User: Which surface of the sulfur reduction protein DsrE, from an unclassified Elusimicrobiota bacterium, does this nanobody cover?

Target: MENKEKIVYVLTNGKNNPEKAIIPFVLANGAMAMDIEVSIILQSEAVLLAKKGYAEDIKHEGFDPLKKLMDTYLSAGNKLYLCGPCVKARKMENDIIDGAVIVGAAKVAQEALSAKAVFTY

Starting nanobody: QVQLQESGGGLVQAGGSLRLSCAASGSTSSIVRYGWYRQAPGKQRELVAVIVDDRTRYADSVKGRFTISRDNAKNTVYLQMDSLRPEDTAVYYCNAWAVTIHTYMYWGQGTQVTVSS

The two are predicted to dock like this:
């Protein structure tokens, strides 16, 4: 595959702030439509977005449902990278959706350094 | 809201050529990206070519042999396939992305390409 520009989105919110959970997936889908590489990193409350069943009902007026946006992101072969300590603290290691990968700080640094831009939510 | 219909597949001898077409209908003014993917039996679907505006990108396995192009007046994207090889045998799928205030992705139903030796 040819090289292409990459954007990284770091999410820290789940159901505690539905809009901040949804917007980065909207942006990732928009970037994918422009053939831009995207990578999503979930930290803090946002790791719950990758817990089985959790994201099914997340919605906000004016946006597509999160499940739809997440499915499109994953169907393109993209991964969700989950903060290891965050997952362990929530005891969800055995309840993670397909396409999610538990990672440590080194992987987060690698992803950030490989990106042209990093946005946090 | 967007429908994609592929055509132009078929049986061809190695070294031959085919031109695939993908006609888009419906709300086509919002389409920003077209792509061609393929899936051989027992394999995962893989990207072949993509076009966004005037930028094109190709899988390494097809560079120099395949060319993606579009005709905006006809809402049609093409894949010119030259110097075909038996390993190019697959179902070829058209893919499109449309952007309004929302982002949408669409797939065609696929067209079979079979390259015999």
């Amino acid at each position: 595959m040819e090289n292409k520009e990459k954007i990284v989105y770091v999410l820290t919110n789940g159901k505690n702030n539905p809009e901040k959970a949804i917007i980065p997936f909207v942006l990732a889908n928009g970037a994918m439509a422009m053939d831009i590489e995207v990578s999503i990193i979930l930290q803090s409350e946002a790791v719950l977005l990758a817990k089985k069943g959790y994201a099914e009902d997340i919605k906000h007026e004016g946006f597509d449902p999160l499940k739809k946006l997440m499915d499109t992101y994953l169907s393109a072969g993209n991964k969700l990278y989950l903060c290891g300590p965050c997952v362990k603290a929530r005891k969800m290691e055995n309840d993670i959706i397909d396409g999610a990968v538990i990672v440590g700080a080194a992987k987060v640094a690698q992803e950030a350094l490989s990106a042209k831009a990093v946005f946090t939510y | 809201q967007v429908q994609l219909q592929e055509s132009g597949g078929g049986l061809v001898q190695a070294g031959g050529s085919l031109r695939l077409s993908c006609a888009a209908s419906g709300s086509t003014s919002s389409i920003v990206r077209y792509g061609w993917y393929r899936q051989a039996p027992g394999k995962q679907r893989e990207l072949v070519a993509v076009i966004v505006d005037d930028r094109t990108r190709y899988a390494d396995s097809v560079k120099g042999r395949f060319t993606i192009s579009r005709d905006n007046a006809k809402n049609t994207v093409y894949l010119q396939m030259d110097s075909l090889r038996p390993e190019d045998t697959a179902v070829y799928y058209c893919n499109a992305w449309a952007v309004t205030i929302h982002t949408y992705m669409y797939w065609g139903q696929g067209t079979q390409v079979t390259v015999s030796s």

Model: It covers a helical patch of the target around N29, M32, A33 and T72, bordered by loops carrying the charged E2, K4, D35 and D64. Numbering runs sequentially along each chain, not by an antibody scheme. Every structure and outcome here is computed, and none has been tested experimentally.

User: What do the binder substitutions V32T and V50I do?

Model: V32 in CDR1 rests against the target's A33 and M34, and V50 in CDR2 against its D35. The predicted stability of the complex is essentially unchanged, so the starting design stays. T32 gains a hydrogen bond to the A33 backbone and I50 still meets D35, while the binder's K63 loses a salt bridge to target E2. Gain and loss may cancel.

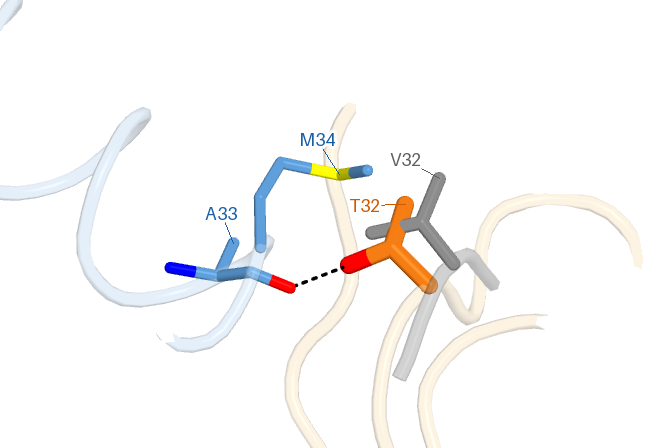
V32T beside target A33 and M34, with the old side chain gray, the new one orange and target residues blue. These views use one predicted model apiece and draw its polar contacts as dashes; the discussion ignores those that don't recur across predictions.

User: What about R33M with R57Y?

Model: Both arginines form salt bridges with the target's D35. R33 in CDR1 also hydrogen-bonds to the backbone of target M32, and R57 in CDR2 lies along target E2 and K4. This mutant is predicted to destabilize the complex severely and is dropped. It cannot be placed reliably on the target, probably because neither replacement can balance the charge of D35.

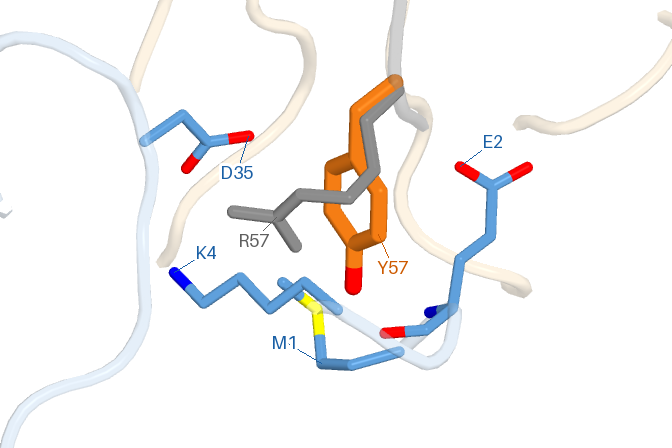
R57Y, laid onto the earlier design's pose, with target M1, E2, K4 and D35.

User: And V52A with H102Y?

Model: V52 in CDR2 contacts the target's M34, and H102 in CDR3 its F63 and D64. The pair is predicted to stabilize the complex and becomes the best design so far. A52 has no consistent partner and Y102 only grazes target G62 and D64, but the binder's W97 and T103 now reach target N29 and G30, respectively. CDR3 may settle better against the helix, though neither substitution can be credited alone.

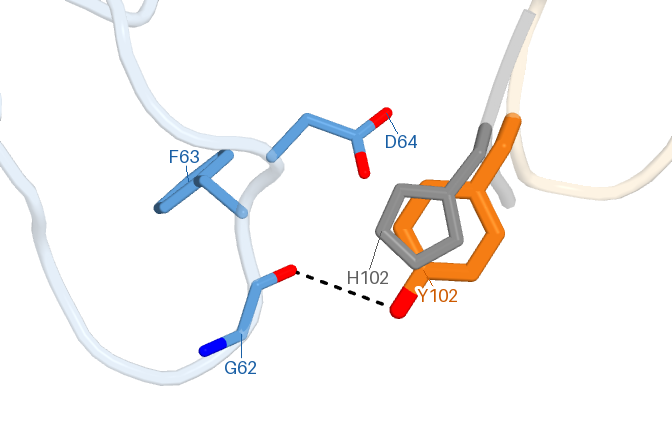
H102Y with target G62, F63 and D64.

User: How does that design take R57P and Y102F?

Model: R57 bridges to the target's D35 and lies by its M1 and K4, while Y102 skims its G62 and D64. A large destabilization is predicted, so neither is kept. F102 makes the same faint contacts, whereas P57 touches M1 and E2 but loses D35. The missing salt bridge is the likelier cause, and proline may also strain the backbone.

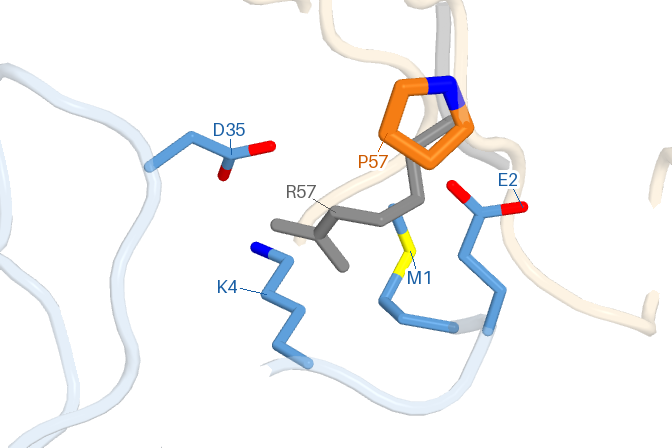
R57P with target M1, E2, K4 and D35.

User: Suppose the substitutions are R33K and Y102K.

Model: R33 holds the target's D35 and M32 backbone, and Y102 sits loosely near its D64. Together the lysines are predicted to stabilize the complex, making this the best design so far. K33 preserves both of the arginine's interactions, K102 forms a salt bridge with D64, and the binder's W107 reaches target S75. The new charge pair is a plausible reason, although it is not tested alone.

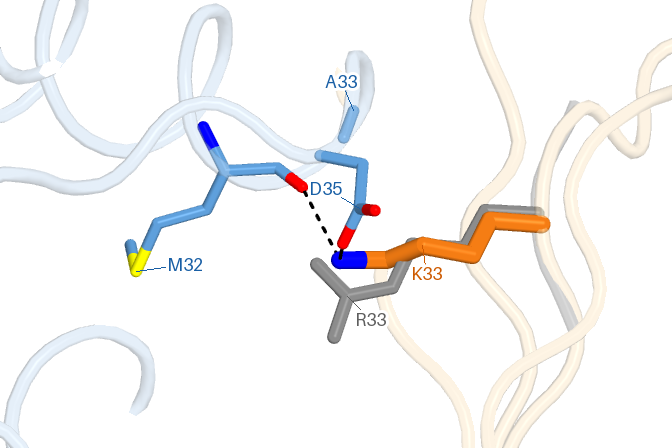
R33K with target M32, A33 and D35.

User: What happens with T56S and W97P?

Model: T56 in CDR2 just brushes the target's E2, while W97 in CDR3 spreads across its N29, M32, A33 and T72. The complex is predicted to be much less stable, and the mutant is set aside. No dependable binding position emerges. Proline cannot cover the helical surface as the broad indole ring does, which probably matters more than trimming T56.

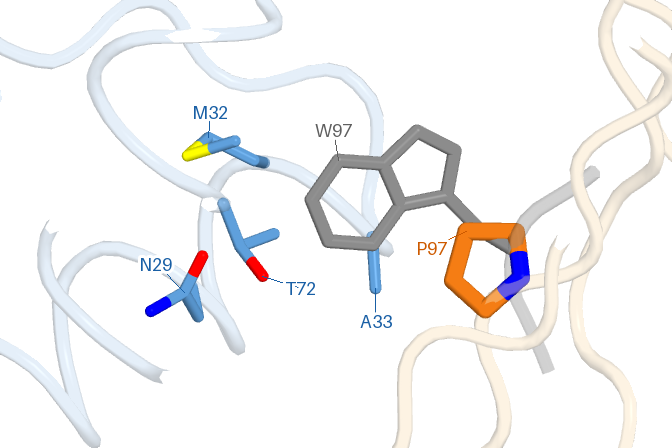
W97P with target N29, M32, A33 and T72.

User: How about D53G and T103V?

Model: D53 in CDR2 has no lasting contact with the target, and T103 in CDR3 lies against its N29 and G30. Predicted stability hardly moves, and the best design so far stands. G53 makes no steady contact either, V103 lightly touches N29, G30 and A33, and the binder's K63 pairs with target E2. Valine resembles threonine in shape, so the hydroxyl appears dispensable.

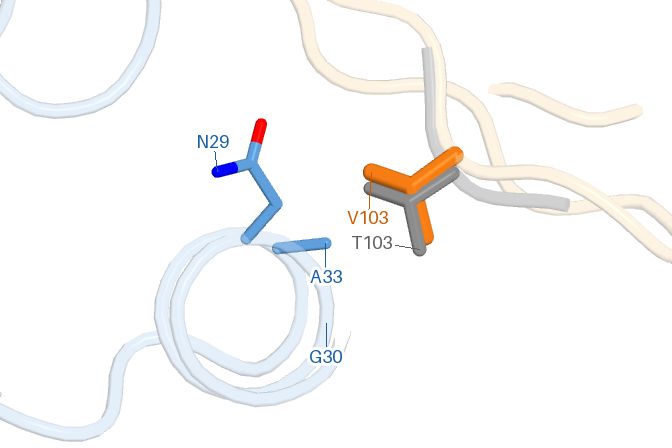
T103V with target N29, G30 and A33.

User: What does R57W do alongside M105S?

Model: R57 pairs with the target's D35 despite the like charge of its K4 nearby, and M105 in CDR3 leans on target T72. These are predicted to destabilize the complex strongly and are discarded. The model finds no trustworthy arrangement, perhaps because a salt bridge and a nonpolar contact are removed at once.

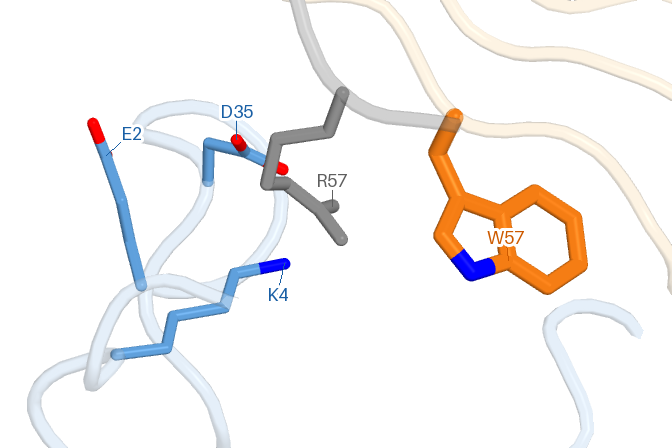
R57W with target E2, K4 and D35.

User: And V50R with W97N?

Model: V50 only grazes the target's D35, while W97 covers the helical patch from its N29 to its T72. The prediction is a far less stable complex, so nothing carries forward. The binder's placement becomes uncertain. Asparagine is small and polar, a poor stand-in for tryptophan, and arginine may crowd the lysine and arginine already at D35.

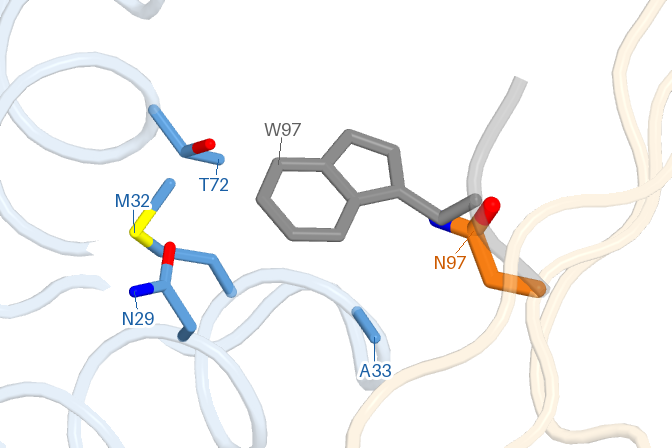
W97N with target N29, M32, A33 and T72.

User: What if R57Y comes with T56K?

Model: T56 is at the fringe of the target's E2, and R57 bridges to its D35. This mutant is predicted to destabilize the complex, plainly but not drastically, and is not kept. K56 still only brushes E2, and Y57 touches target M1 instead of D35. The binder keeps a defined position, unlike with R33M and R57Y, possibly because position 33 is still positive.

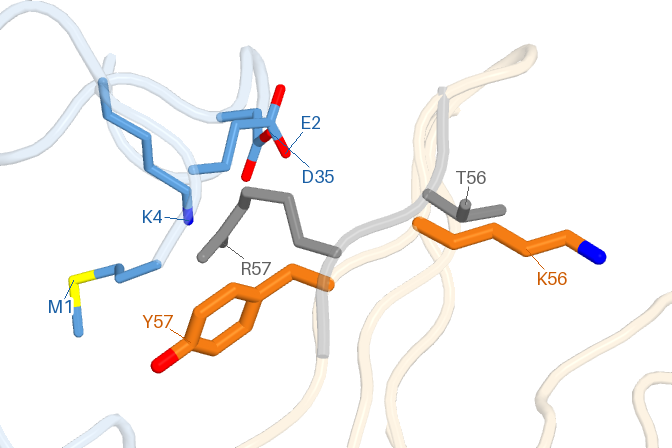
R57Y and T56K with target M1, E2, K4 and D35.

User: How do V50K and V99W fare?

Model: Both valines make only light contact, V50 with the target's D35 and V99 in CDR3 with its A33. A marked destabilization of the complex is predicted, and both valines stay. K50 forms salt bridges with target D35 and E37, W99 meets target M34, and the binder's R57 moves off target K4. These mostly attractive contacts do not explain the result, though the extra bulk may fit poorly.

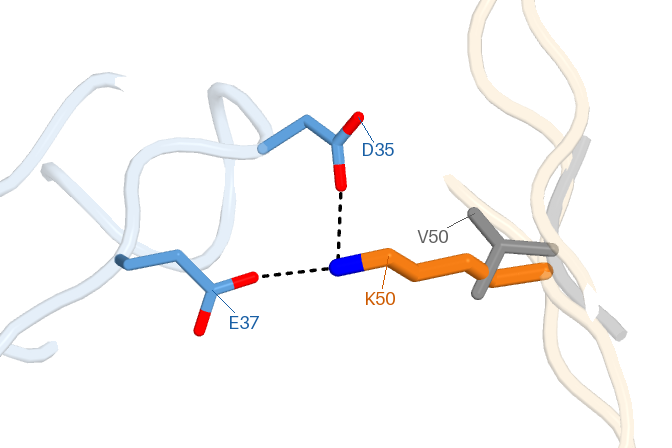
V50K with target D35 and E37.

User: What about V99P with M105K?

Model: V99 skims the target's A33, and M105 rests on its T72. The pair is predicted to destabilize the complex greatly and is left behind. No reliable binding mode remains. Proline may distort CDR3, and lysine brings a charge to a contact made by a nonpolar side chain, so either could be responsible.

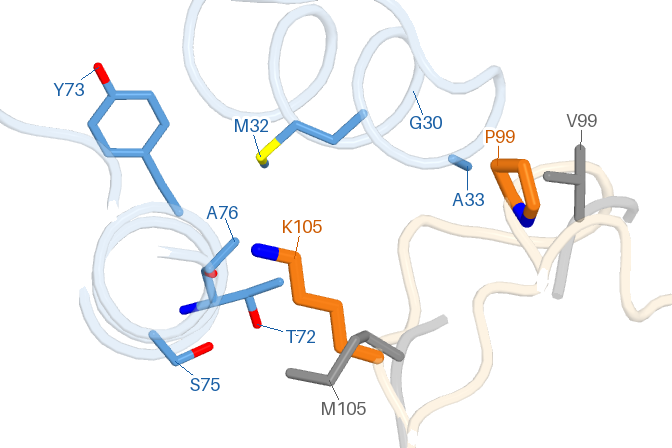
M105K and V99P, laid onto the earlier design's pose, with target residues including M32, A33, T72 and A76.

User: And R57G with W97Q?

Model: R57 supplies a salt bridge to the target's D35, and W97 lies over its N29, M32, A33 and T72. Predicted stability falls steeply, leaving the best design so far in place. The binder again lacks a dependable position. Every mutant replacing W97 ends this way, which points to the tryptophan, although each carries a second substitution.

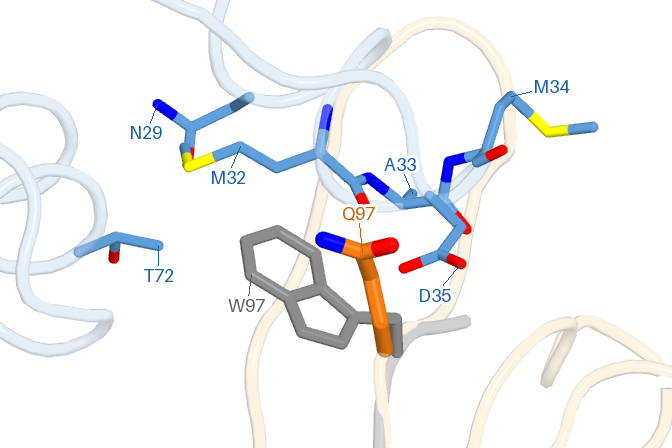
W97Q, laid onto the earlier design's pose, with target N29, M32, A33, M34, D35 and T72.

User: What does V32T do when combined with K33R?

Model: V32 contacts the target's A33, and K33 binds its D35 and M32 backbone. This combination is predicted to stabilize the complex and becomes the best design so far. R33 retains the lysine's interactions, T32 hydrogen-bonds to the A33 backbone, and the framework's Y37 gains a hydrogen bond to the backbone of target A76. These bonds may account for the gain, but V32T brought no net benefit with V50I, so context seems to matter.

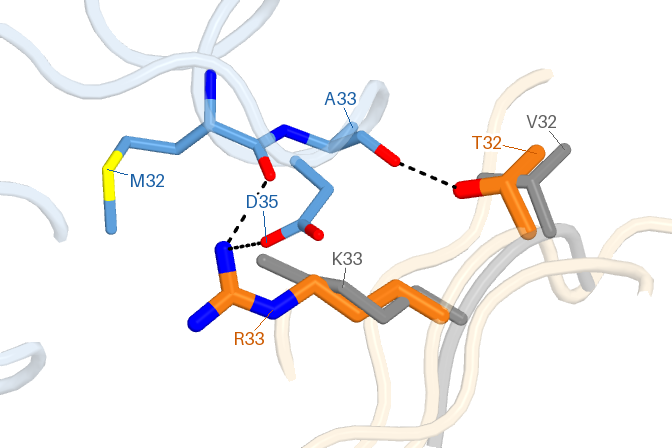
K33R and V32T with target M32, A33 and D35.

User: How does that design respond to R57G and Y58N?

Model: R57 pairs with the target's D35 next to its K4, and Y58 in CDR2 grazes its M1. The complex is predicted to be about as stable as before, so neither substitution is adopted. G57 and N58 lightly touch target M1 and E2, and the binder's R33 loses its hydrogen bond to M32. However, the binder's R55 now bridges to D35, suggesting that a neighboring arginine can stand in for R57.

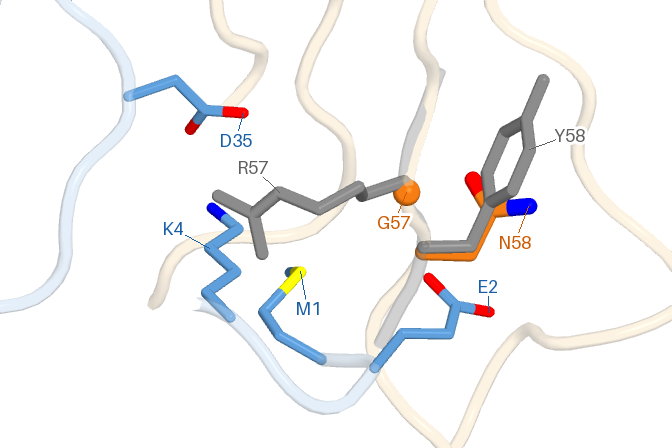
R57G and Y58N with target M1, E2, K4 and D35.

User: What about K102D and T103P?

Model: K102 forms a salt bridge with the target's D64, and T103 sits against its N29 and G30. They are predicted to destabilize the complex sharply and are not retained. P103 keeps those contacts, but D102 puts a negative charge beside D64, and the binder's Y37 loses its packing against target A76. Repulsion is the likely cause, perhaps with strain from proline.

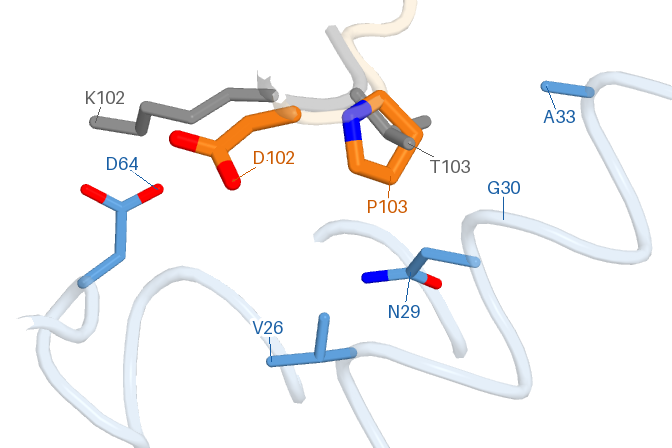
T103P and K102D with target V26, N29, G30, A33 and D64.

User: Which design is best overall, and what does this target want from a binder?

Model: The best carries V32T, V52A and H102K relative to the start, with arginine restored at position 33. It is predicted to form a far more stable complex, with a confidently modelled interface.

Final nanobody: QVQLQESGGGLVQAGGSLRLSCAASGSTSSITRYGWYRQAPGKQRELVAVIADDRTRYADSVKGRFTISRDNAKNTVYLQMDSLRPEDTAVYYCNAWAVTIKTYMYWGQGTQVTVSS

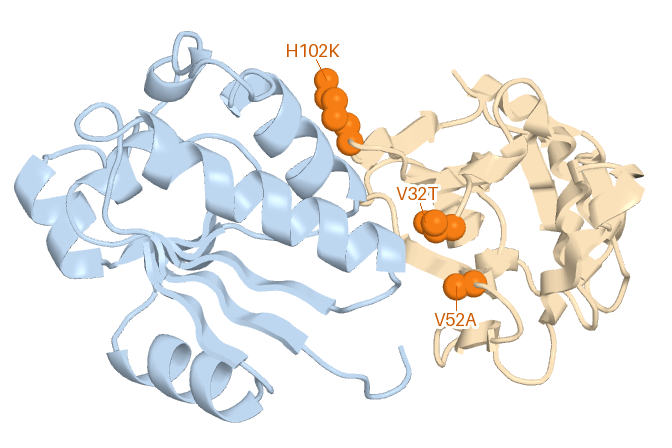
The whole final complex, with the target pale blue, the binder pale orange and side chains that differ from the start as orange spheres.

The predictions favor positive charge facing the target's acidic loops. Binder position 33 suits arginine or lysine, which engages both D35 and the M32 backbone. A second arginine at D35 is favored, normally R57, although R55 can apparently take over. Lysine at 102 complements target D64.

On the target's helices, they favor the large aromatic W97 over N29, M32, A33 and T72, with nonpolar M105 beside T72 and threonine or valine at 103. Threonine at 32 and the framework's Y37 add hydrogen bonds to the target's backbone, and small side chains suffice at 50 and 52.

The predictions disfavor replacing W97 or M105, leaving D35 short of positive partners, placing an acid near D64, adding long basic residues at 50 and introducing prolines into these loops. Since the substitutions come in pairs, each single-position preference remains an inference.